The target is a DUF424 family protein from Candidatus Bathyarchaeota archaeon.

Target sequence: MSKDFYMKEHAVGSTKIIGACDRELLGKTIRDETGLEVNVVERFYGGRLVDEEELLRSISDASSVNLIGNRVVKTVIEKGFGRMDNAKKIGGVMFMMIIRI

Starting minibinder sequence: QERAERALRLILETLEILPENKDEVIEGFFMFAGEEVNALAGLPQYTPEELRAMSNEELRAYFEEAERRLRQ

Predicted starting complex, target first:
Amino acid sequence: MSKDFYMKEHAVGSTKIIGACDRELLGKTIRDETGLEVNVVERFYGGRLVDEEELLRSISDASSVNLIGNRVVKTVIEKGFGRMDNAKKIGGVMFMMIIRI
Amino acid sequence: QERAERALRLILETLEILPENKDEVIEGFFMFAGEEVNALAGLPQYTPEELRAMSNEELRAYFEEAERRLRQ
């Protein structure tokens, strides 16, 4: 399977927070004409390359997930971990935060 | 109300780790906590644009106060 996503896990006490993005977006800043900005910083998103299966396994026990990229967002929504109405778009790129309570 | 309180805690933790992306945590706030927070008496309501204009310290303080009020 293709490893299409970067993913990094952040442990805050017993809380797991995930940053994940489409492979091609790592290190980029995405802006639109209204001044909205999303930064795909390596410190937060720049972990290991993963395929869809590993991404979904990691998400399933995370407290929150922070996603940037049309492919990663669509994958997560298709598998039932998020909703399209939680996603926002900047410069043609979707991003979303998922909170699992 | 308990869900909104937990969501604010996660939003605050995310802001600590990722201070560069206020827009992402602001969107999370409106999606997961905003309705409950906007129902609190005496707490100012802000638009996404107003929250984005805050410093990270101001935004954290607002979210922390909202969390405190929901806990009561």

Every structure and every effect on binding described here comes from computation, not experiment.

Problem: Judge the binder variant p.Ile11Val + p.Glu24Asp: does predicted binding to the target drop?

Solution: Yes, it drops, so the starting design remains the parent sequence, the best so far. In its first helix, Ile11 rests on target Met97 and Ile99; in its second, Glu24 hydrogen-bonds to target Tyr45 and touches Phe95. Both substitutions shorten a side chain, but the variant has no reliable modelled placement, and neither can be blamed alone.

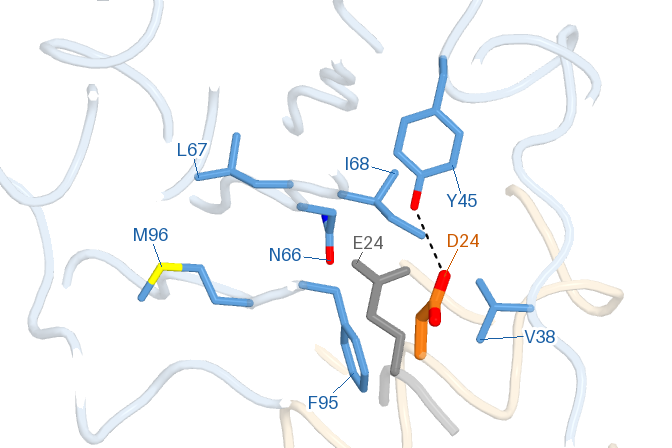
The p.Glu24Asp site, with the old side chain gray, the new one orange, and target residues including Tyr45 and Phe95 blue. In every panel, a dashed line is a polar contact in that particular model; the discussion ignores those that don't recur across predictions.

Problem: How does predicted binding shift, if at all, with p.Asp23Met?

Solution: It shifts upward. In the second helix, Asp23 hydrogen-bonds to the backbone of target Glu37. Methionine instead nestles against target Leu36, Ile90 and Phe95. Covering this hydrophobic patch probably outweighs losing that bond and the contact of binder Arg3 with target Ile101. This variant becomes the parent sequence.

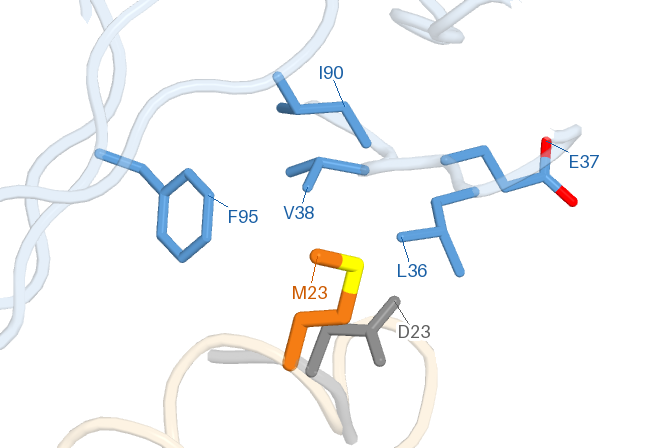
p.Asp23Met beside target Leu36, Glu37, Ile90 and Phe95.

Problem: Should I expect p.Leu18Ile to leave binding intact, or change it?

Solution: Change it, much for the worse, by prediction. Leu18, in the loop after the first helix, lies against target Phe44 and Tyr45. Isoleucine is equally hydrophobic but branches nearer the backbone, which may fit these rings poorly. The variant cannot be placed confidently and is set aside.

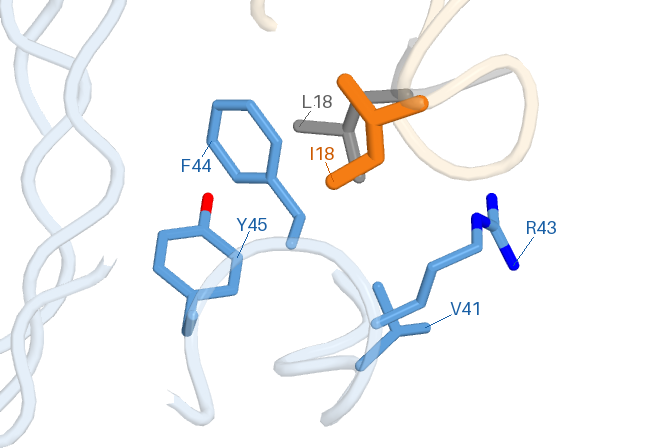
p.Leu18Ile beside target Phe44 and Tyr45.

Problem: Judge p.Leu10Met + p.Val25Trp: does predicted binding drop?

Solution: Yes, steeply, and the parent sequence stays. Leu10, in the first helix, meets target Thr15 and Ser63, while Val25, in the second, only grazes target Met97. Tryptophan may be too bulky there, but with no dependable model and two simultaneous substitutions, the cause is unresolved.

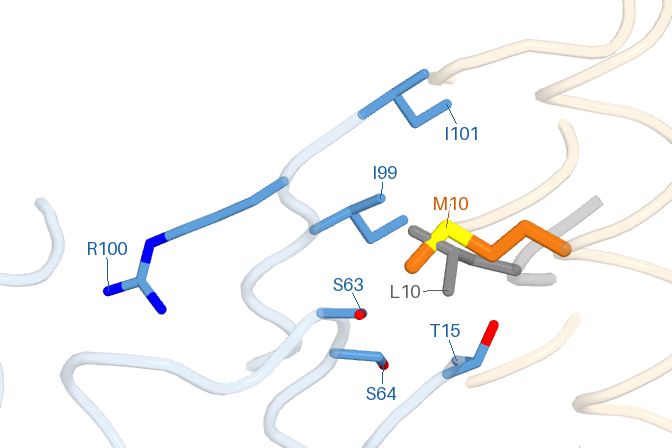
p.Leu10Met beside target Thr15, Ser63 and Ile99.

Problem: Can you tell me how modelled binding shifts with p.Ala7Trp?

Solution: It shifts downward, so the variant is rejected. Ala7, in the first helix, touches target Ile99. Tryptophan keeps that contact and reaches target Ile101, but binder Ile11 loses target Met97 and Ile99. The large ring may prop the helix away from the target.

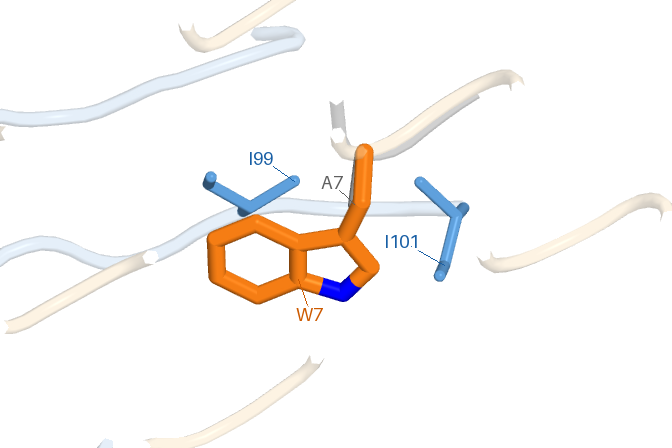
p.Ala7Trp beside target Ile99 and Ile101.

Problem: Should I expect p.Gly28Gln to preserve binding, or change it?

Solution: Change it, for the worse, the prediction says. Gly28, in the second helix, scarcely reaches target Met97. Glutamine leans on Met97 and hydrogen-bonds to target Asn66. Despite some gains elsewhere, binder Ala7 and Ile11 lose target Ile99, and binder Glu20 loses target Val41, suggesting that the added bulk shifts the binder. Glycine stays.

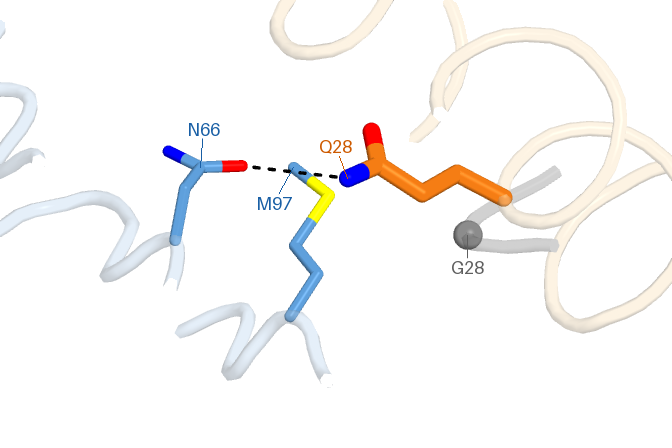
p.Gly28Gln beside target Asn66 and Met97.

Problem: Judge p.Ala7Val: does computed binding drop?

Solution: Yes, it drops. Valine trades alanine's contact with target Ile99 for Ile101. New contacts form elsewhere, but binder Ile11 again loses target Met97 and Ile99, and binder Thr14 also loses Met97. As with tryptophan, a larger residue seems to unseat the first helix, so alanine stays.

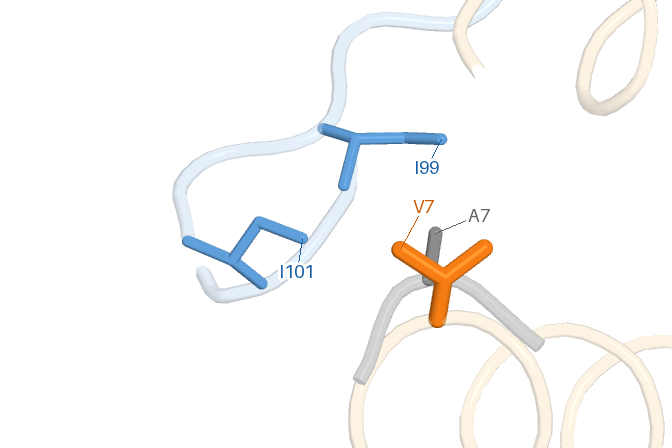
p.Ala7Val beside target Ile99 and Ile101.

Problem: How does predicted binding shift, if at all, with p.Glu20Arg?

Solution: It shifts far downward, and the variant is discarded. The binder's loop residue Glu20 touches target Val41 and forms a salt bridge with target Arg43. Arginine would replace that attraction with repulsion, a likely explanation, although the variant's placement is too uncertain to confirm it.

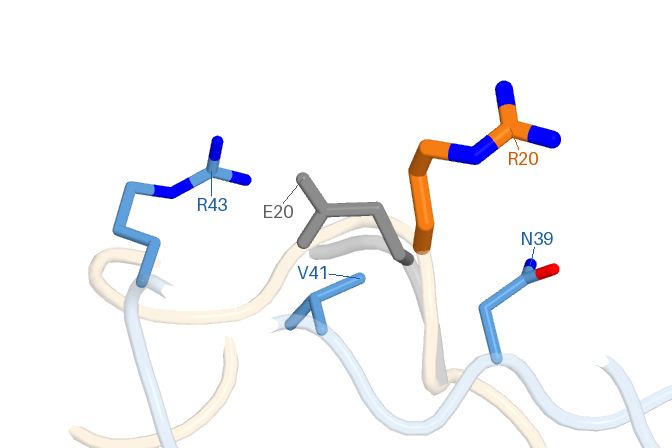
p.Glu20Arg beside target Val41 and Arg43.

Problem: Should I expect p.Leu18Tyr + p.Glu20Tyr to leave binding intact?

Solution: No, it is predicted to become much worse, and neither substitution is kept. Large rings replace both the leucine against target Phe44 and Tyr45 and the glutamate paired with target Arg43. Crowding or the missing charge could be responsible; no trustworthy model emerges to distinguish them.

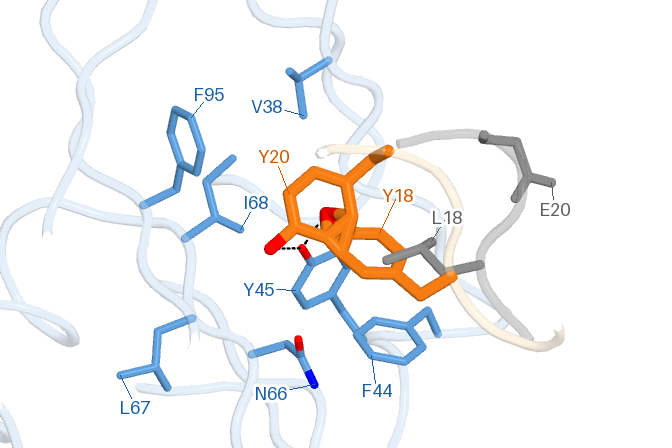
p.Leu18Tyr + p.Glu20Tyr with target residues including Phe44 and Tyr45.

Problem: Judge p.Glu24Met: does predicted binding drop?

Solution: No, it climbs. Glu24 hydrogen-bonds to target Tyr45 and touches Phe95. Methionine gives up the bond but fits among target Asn66, Ile68, Phe95, Met96 and Met97. A flexible, uncharged chain probably suits this largely hydrophobic site better than a carboxylate, which is costly to bury. This is the new parent sequence.

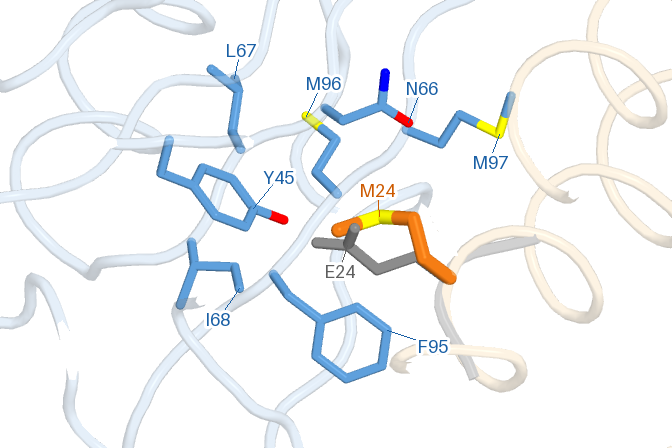
p.Glu24Met among target Tyr45, Asn66, Ile68, Phe95, Met96 and Met97.

Problem: Can you tell me how computed binding shifts with p.Asn21His?

Solution: It shifts sharply downward. Asn21, in the binder's loop, sits against target Val38 and Asn39 and hydrogen-bonds to the Asn39 backbone. Histidine retains only Val38, perhaps because its ring cannot reproduce the geometry of the small amide. Asparagine stays.

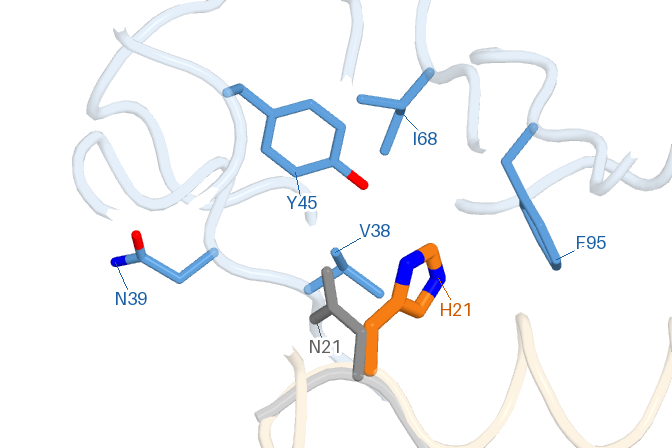
p.Asn21His beside target Val38 and Asn39.

Problem: Should I expect p.Asn21Tyr + p.Met24Tyr to preserve binding, or change it?

Solution: Change it, much for the worse, in the prediction, so the parent sequence stands. Tyr21 keeps asparagine's contacts and adds hydrogen bonds to the backbone of target Val40 and Val41. Tyr24 bonds to target Tyr45 and the Leu67 backbone, but abandons methionine's contacts with Ile68, Met96 and Met97. The extra bonds may not repay lost packing and added bulk, though neither substitution is tested alone.

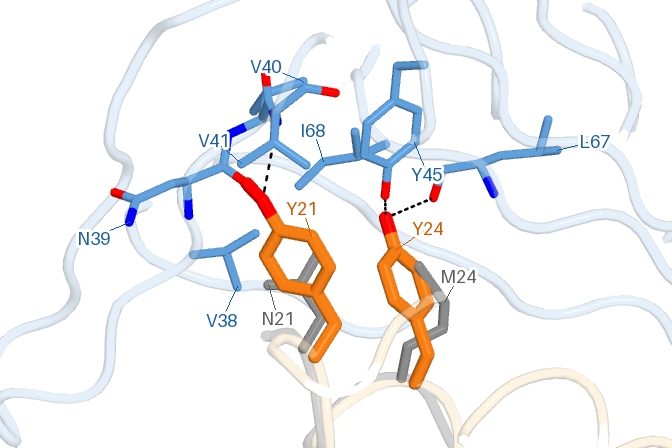
p.Asn21Tyr + p.Met24Tyr among target Val38, Asn39, Val40, Val41, Tyr45 and Leu67.

Problem: Judge p.Ile17Leu: does modelled binding drop?

Solution: No, it climbs, giving a new parent sequence. Late in the first helix, binder Ile17 contacts target His10, Val12, Ile17 and Phe44, and its backbone hydrogen-bonds to target Arg43. Leucine keeps all of these except Val12. The contacts do not explain the gain; leucine's shape or greater preference for helices may help.

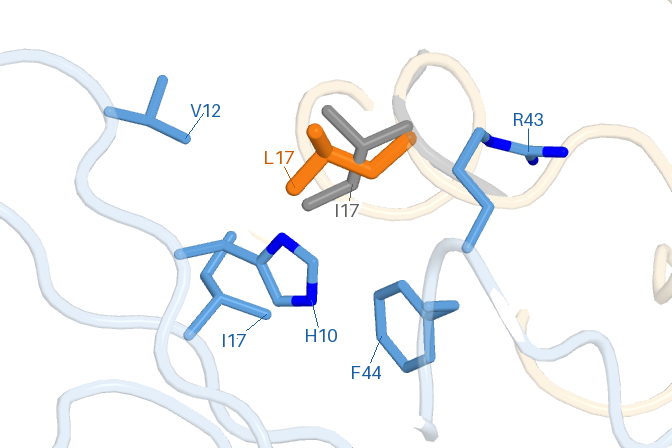
p.Ile17Leu among target His10, Val12, Ile17, Arg43 and Phe44.

Problem: How does predicted binding shift, if at all, with p.Glu13Leu?

Solution: It hardly shifts. Glu13, in the first helix, touches target Val12, whereas leucine touches target Thr15 and Ile17. One modest patch seems to be exchanged for another of similar value, and the parent sequence keeps glutamate.

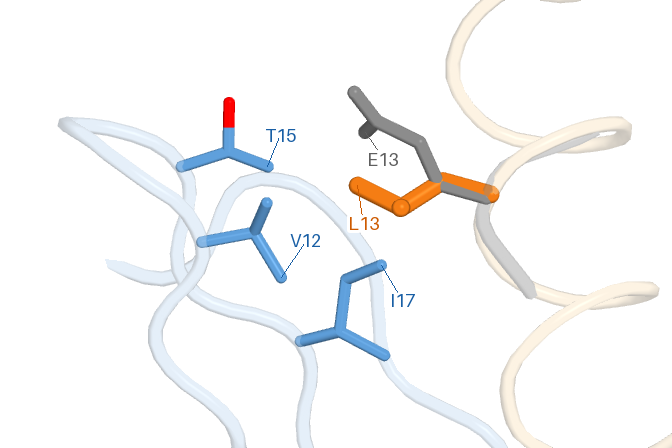
p.Glu13Leu beside target Val12, Thr15 and Ile17.

Problem: Should I expect p.Asn21Thr to leave binding intact?

Solution: No, a large loss is predicted. Like histidine, threonine keeps target Val38 but loses Asn39 and the backbone hydrogen bond. Binder Ala7 also loses target Ile99, and binder Met24 loses target Ile68. Being small and polar is apparently not enough, and asparagine is retained.

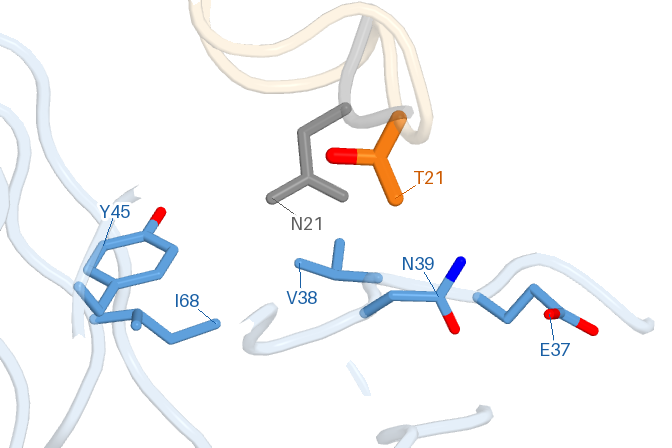
p.Asn21Thr beside target Val38, Asn39 and Ile68.

Problem: Judge p.Ile11Tyr: does computed binding drop?

Solution: Yes, greatly, and isoleucine stays. Tyrosine still meets target Met97 and Ile99, and binder Leu10 gains Ile99. However, binder Ala7 loses Ile99, and binder Met24 loses target Met96 and Met97. The ring seems to hold its own site at its neighbours' expense.

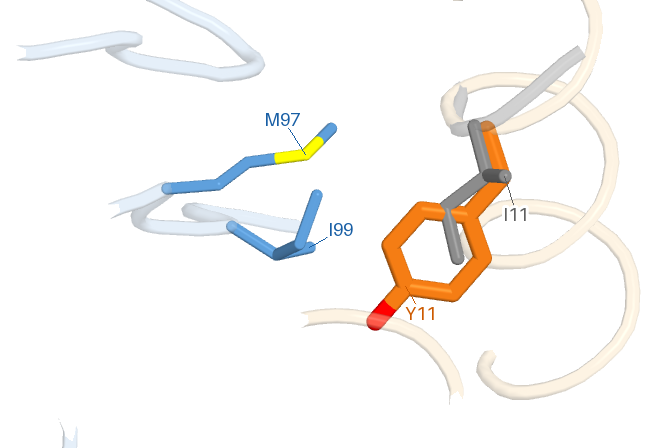
p.Ile11Tyr beside target Met97 and Ile99.

Problem: Can you tell me how predicted binding shifts with p.Leu17Tyr?

Solution: It shifts far downward, so leucine remains. Tyrosine keeps target His10, Phe44 and the backbone bond to Arg43, while exchanging target Ile17 for Val12. Binder Ile11 loses target Met97, and binder Met24 loses target Met96. A site that accepts isoleucine and leucine may be too tight for this ring.

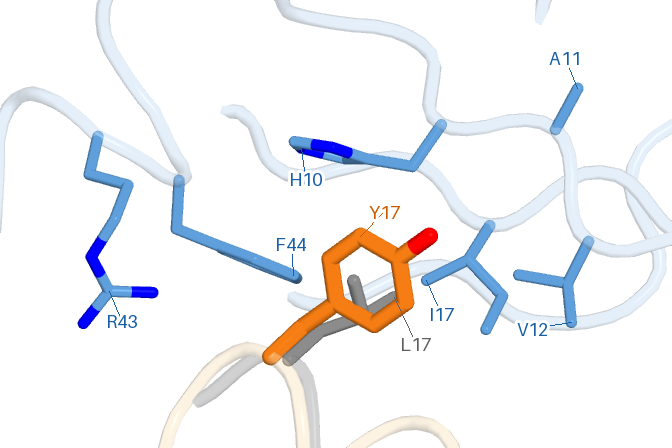
p.Leu17Tyr among target His10, Val12, Ile17, Arg43 and Phe44.

Problem: Should I expect p.Glu27Ala + p.Met31Thr to preserve binding, or change it?

Solution: Change it, for the better, as predicted here, and both enter the parent sequence. In the second helix, Ala27 keeps glutamate's contact with target Lys88 but not Phe95, while Thr31 touches target Asn86 as methionine does. Binder Val25 gains target Met97, although binder Arg3, Ile11 and Leu18 lose target Ile101, Met97 and Tyr45, respectively. Smaller residues may let this helix settle closer, but the contacts give no clear explanation, and neither substitution can be credited alone.

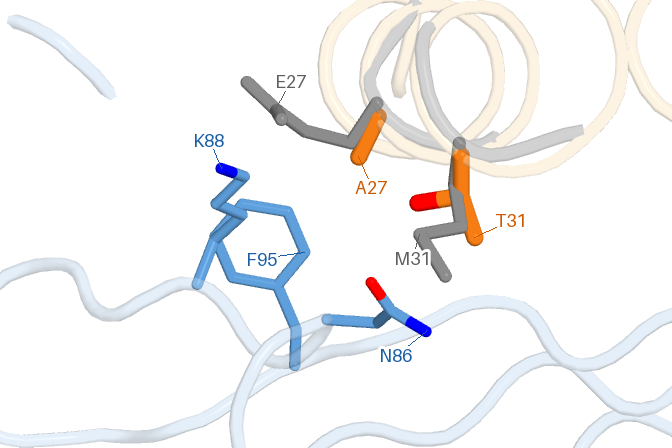
p.Glu27Ala + p.Met31Thr beside target Asn86, Lys88 and Phe95.

Problem: Judge p.Glu20Leu: does predicted binding drop?

Solution: Yes, it drops, and glutamate stays. Leucine only brushes target Asn39 and Val41 and cannot form the salt bridge with Arg43. The backbone bond from binder Leu17 to Arg43 also disappears, and binder Met24 and Val25 lose target Ile68 and Met97, respectively. Together with the larger loss for arginine, this suggests that the negative charge matters.

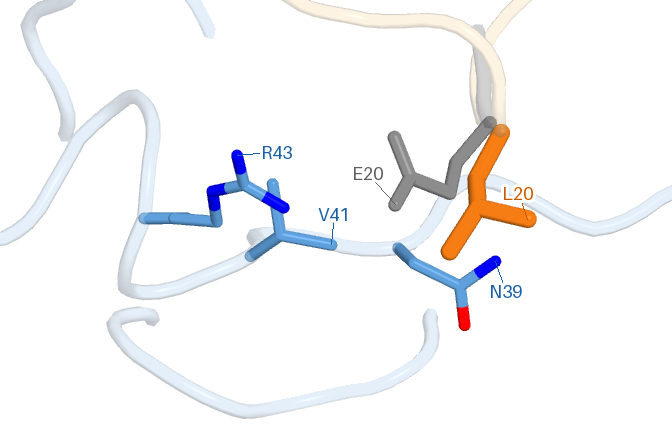
p.Glu20Leu beside target Asn39, Val41 and Arg43.

The best design overall carries p.Ile17Leu + p.Asp23Met + p.Glu24Met + p.Glu27Ala + p.Met31Thr. It is predicted to bind far better than the starting design, with a confidently modelled interface.

Final sequence: QERAERALRLILETLELLPENKMMVIAGFFTFAGEEVNALAGLPQYTPEELRAMSNEELRAYFEEAERRLRQ

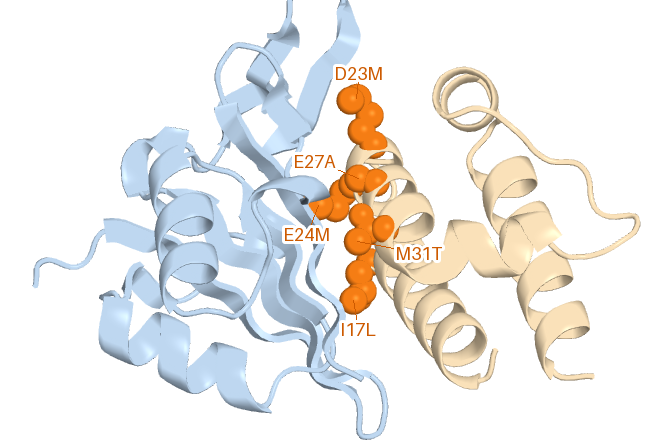
The final complex, with the target pale blue, the binder pale orange, and side chains that differ from the start as orange spheres.

Against this target, the predictions favor flexible hydrophobic side chains at binder positions 23 and 24, where methionines cover target Leu36, Ile68, Ile90 and Phe95 through Met97. They favor leucine at 17 and 18, against target Phe44, and retaining Leu10, Ile11, Thr14 and Phe32 along the target strand bearing Met97 and Ile99. In the binder's loop, they favor specific polar partners: Glu20 for target Arg43 and Asn21 for the backbone of target Asn39. Small residues are preferred at binder positions 7 and 28, and Ala27 with Thr31 is favored as a pair, while position 13 accepts glutamate or leucine.

The predictions disfavor tyrosine at binder positions 11 and 17, isoleucine at 18, loss of the negative charge at 20, and histidine or threonine at 21. Above all, they argue against adding bulk that gains a local contact while loosening the packing elsewhere.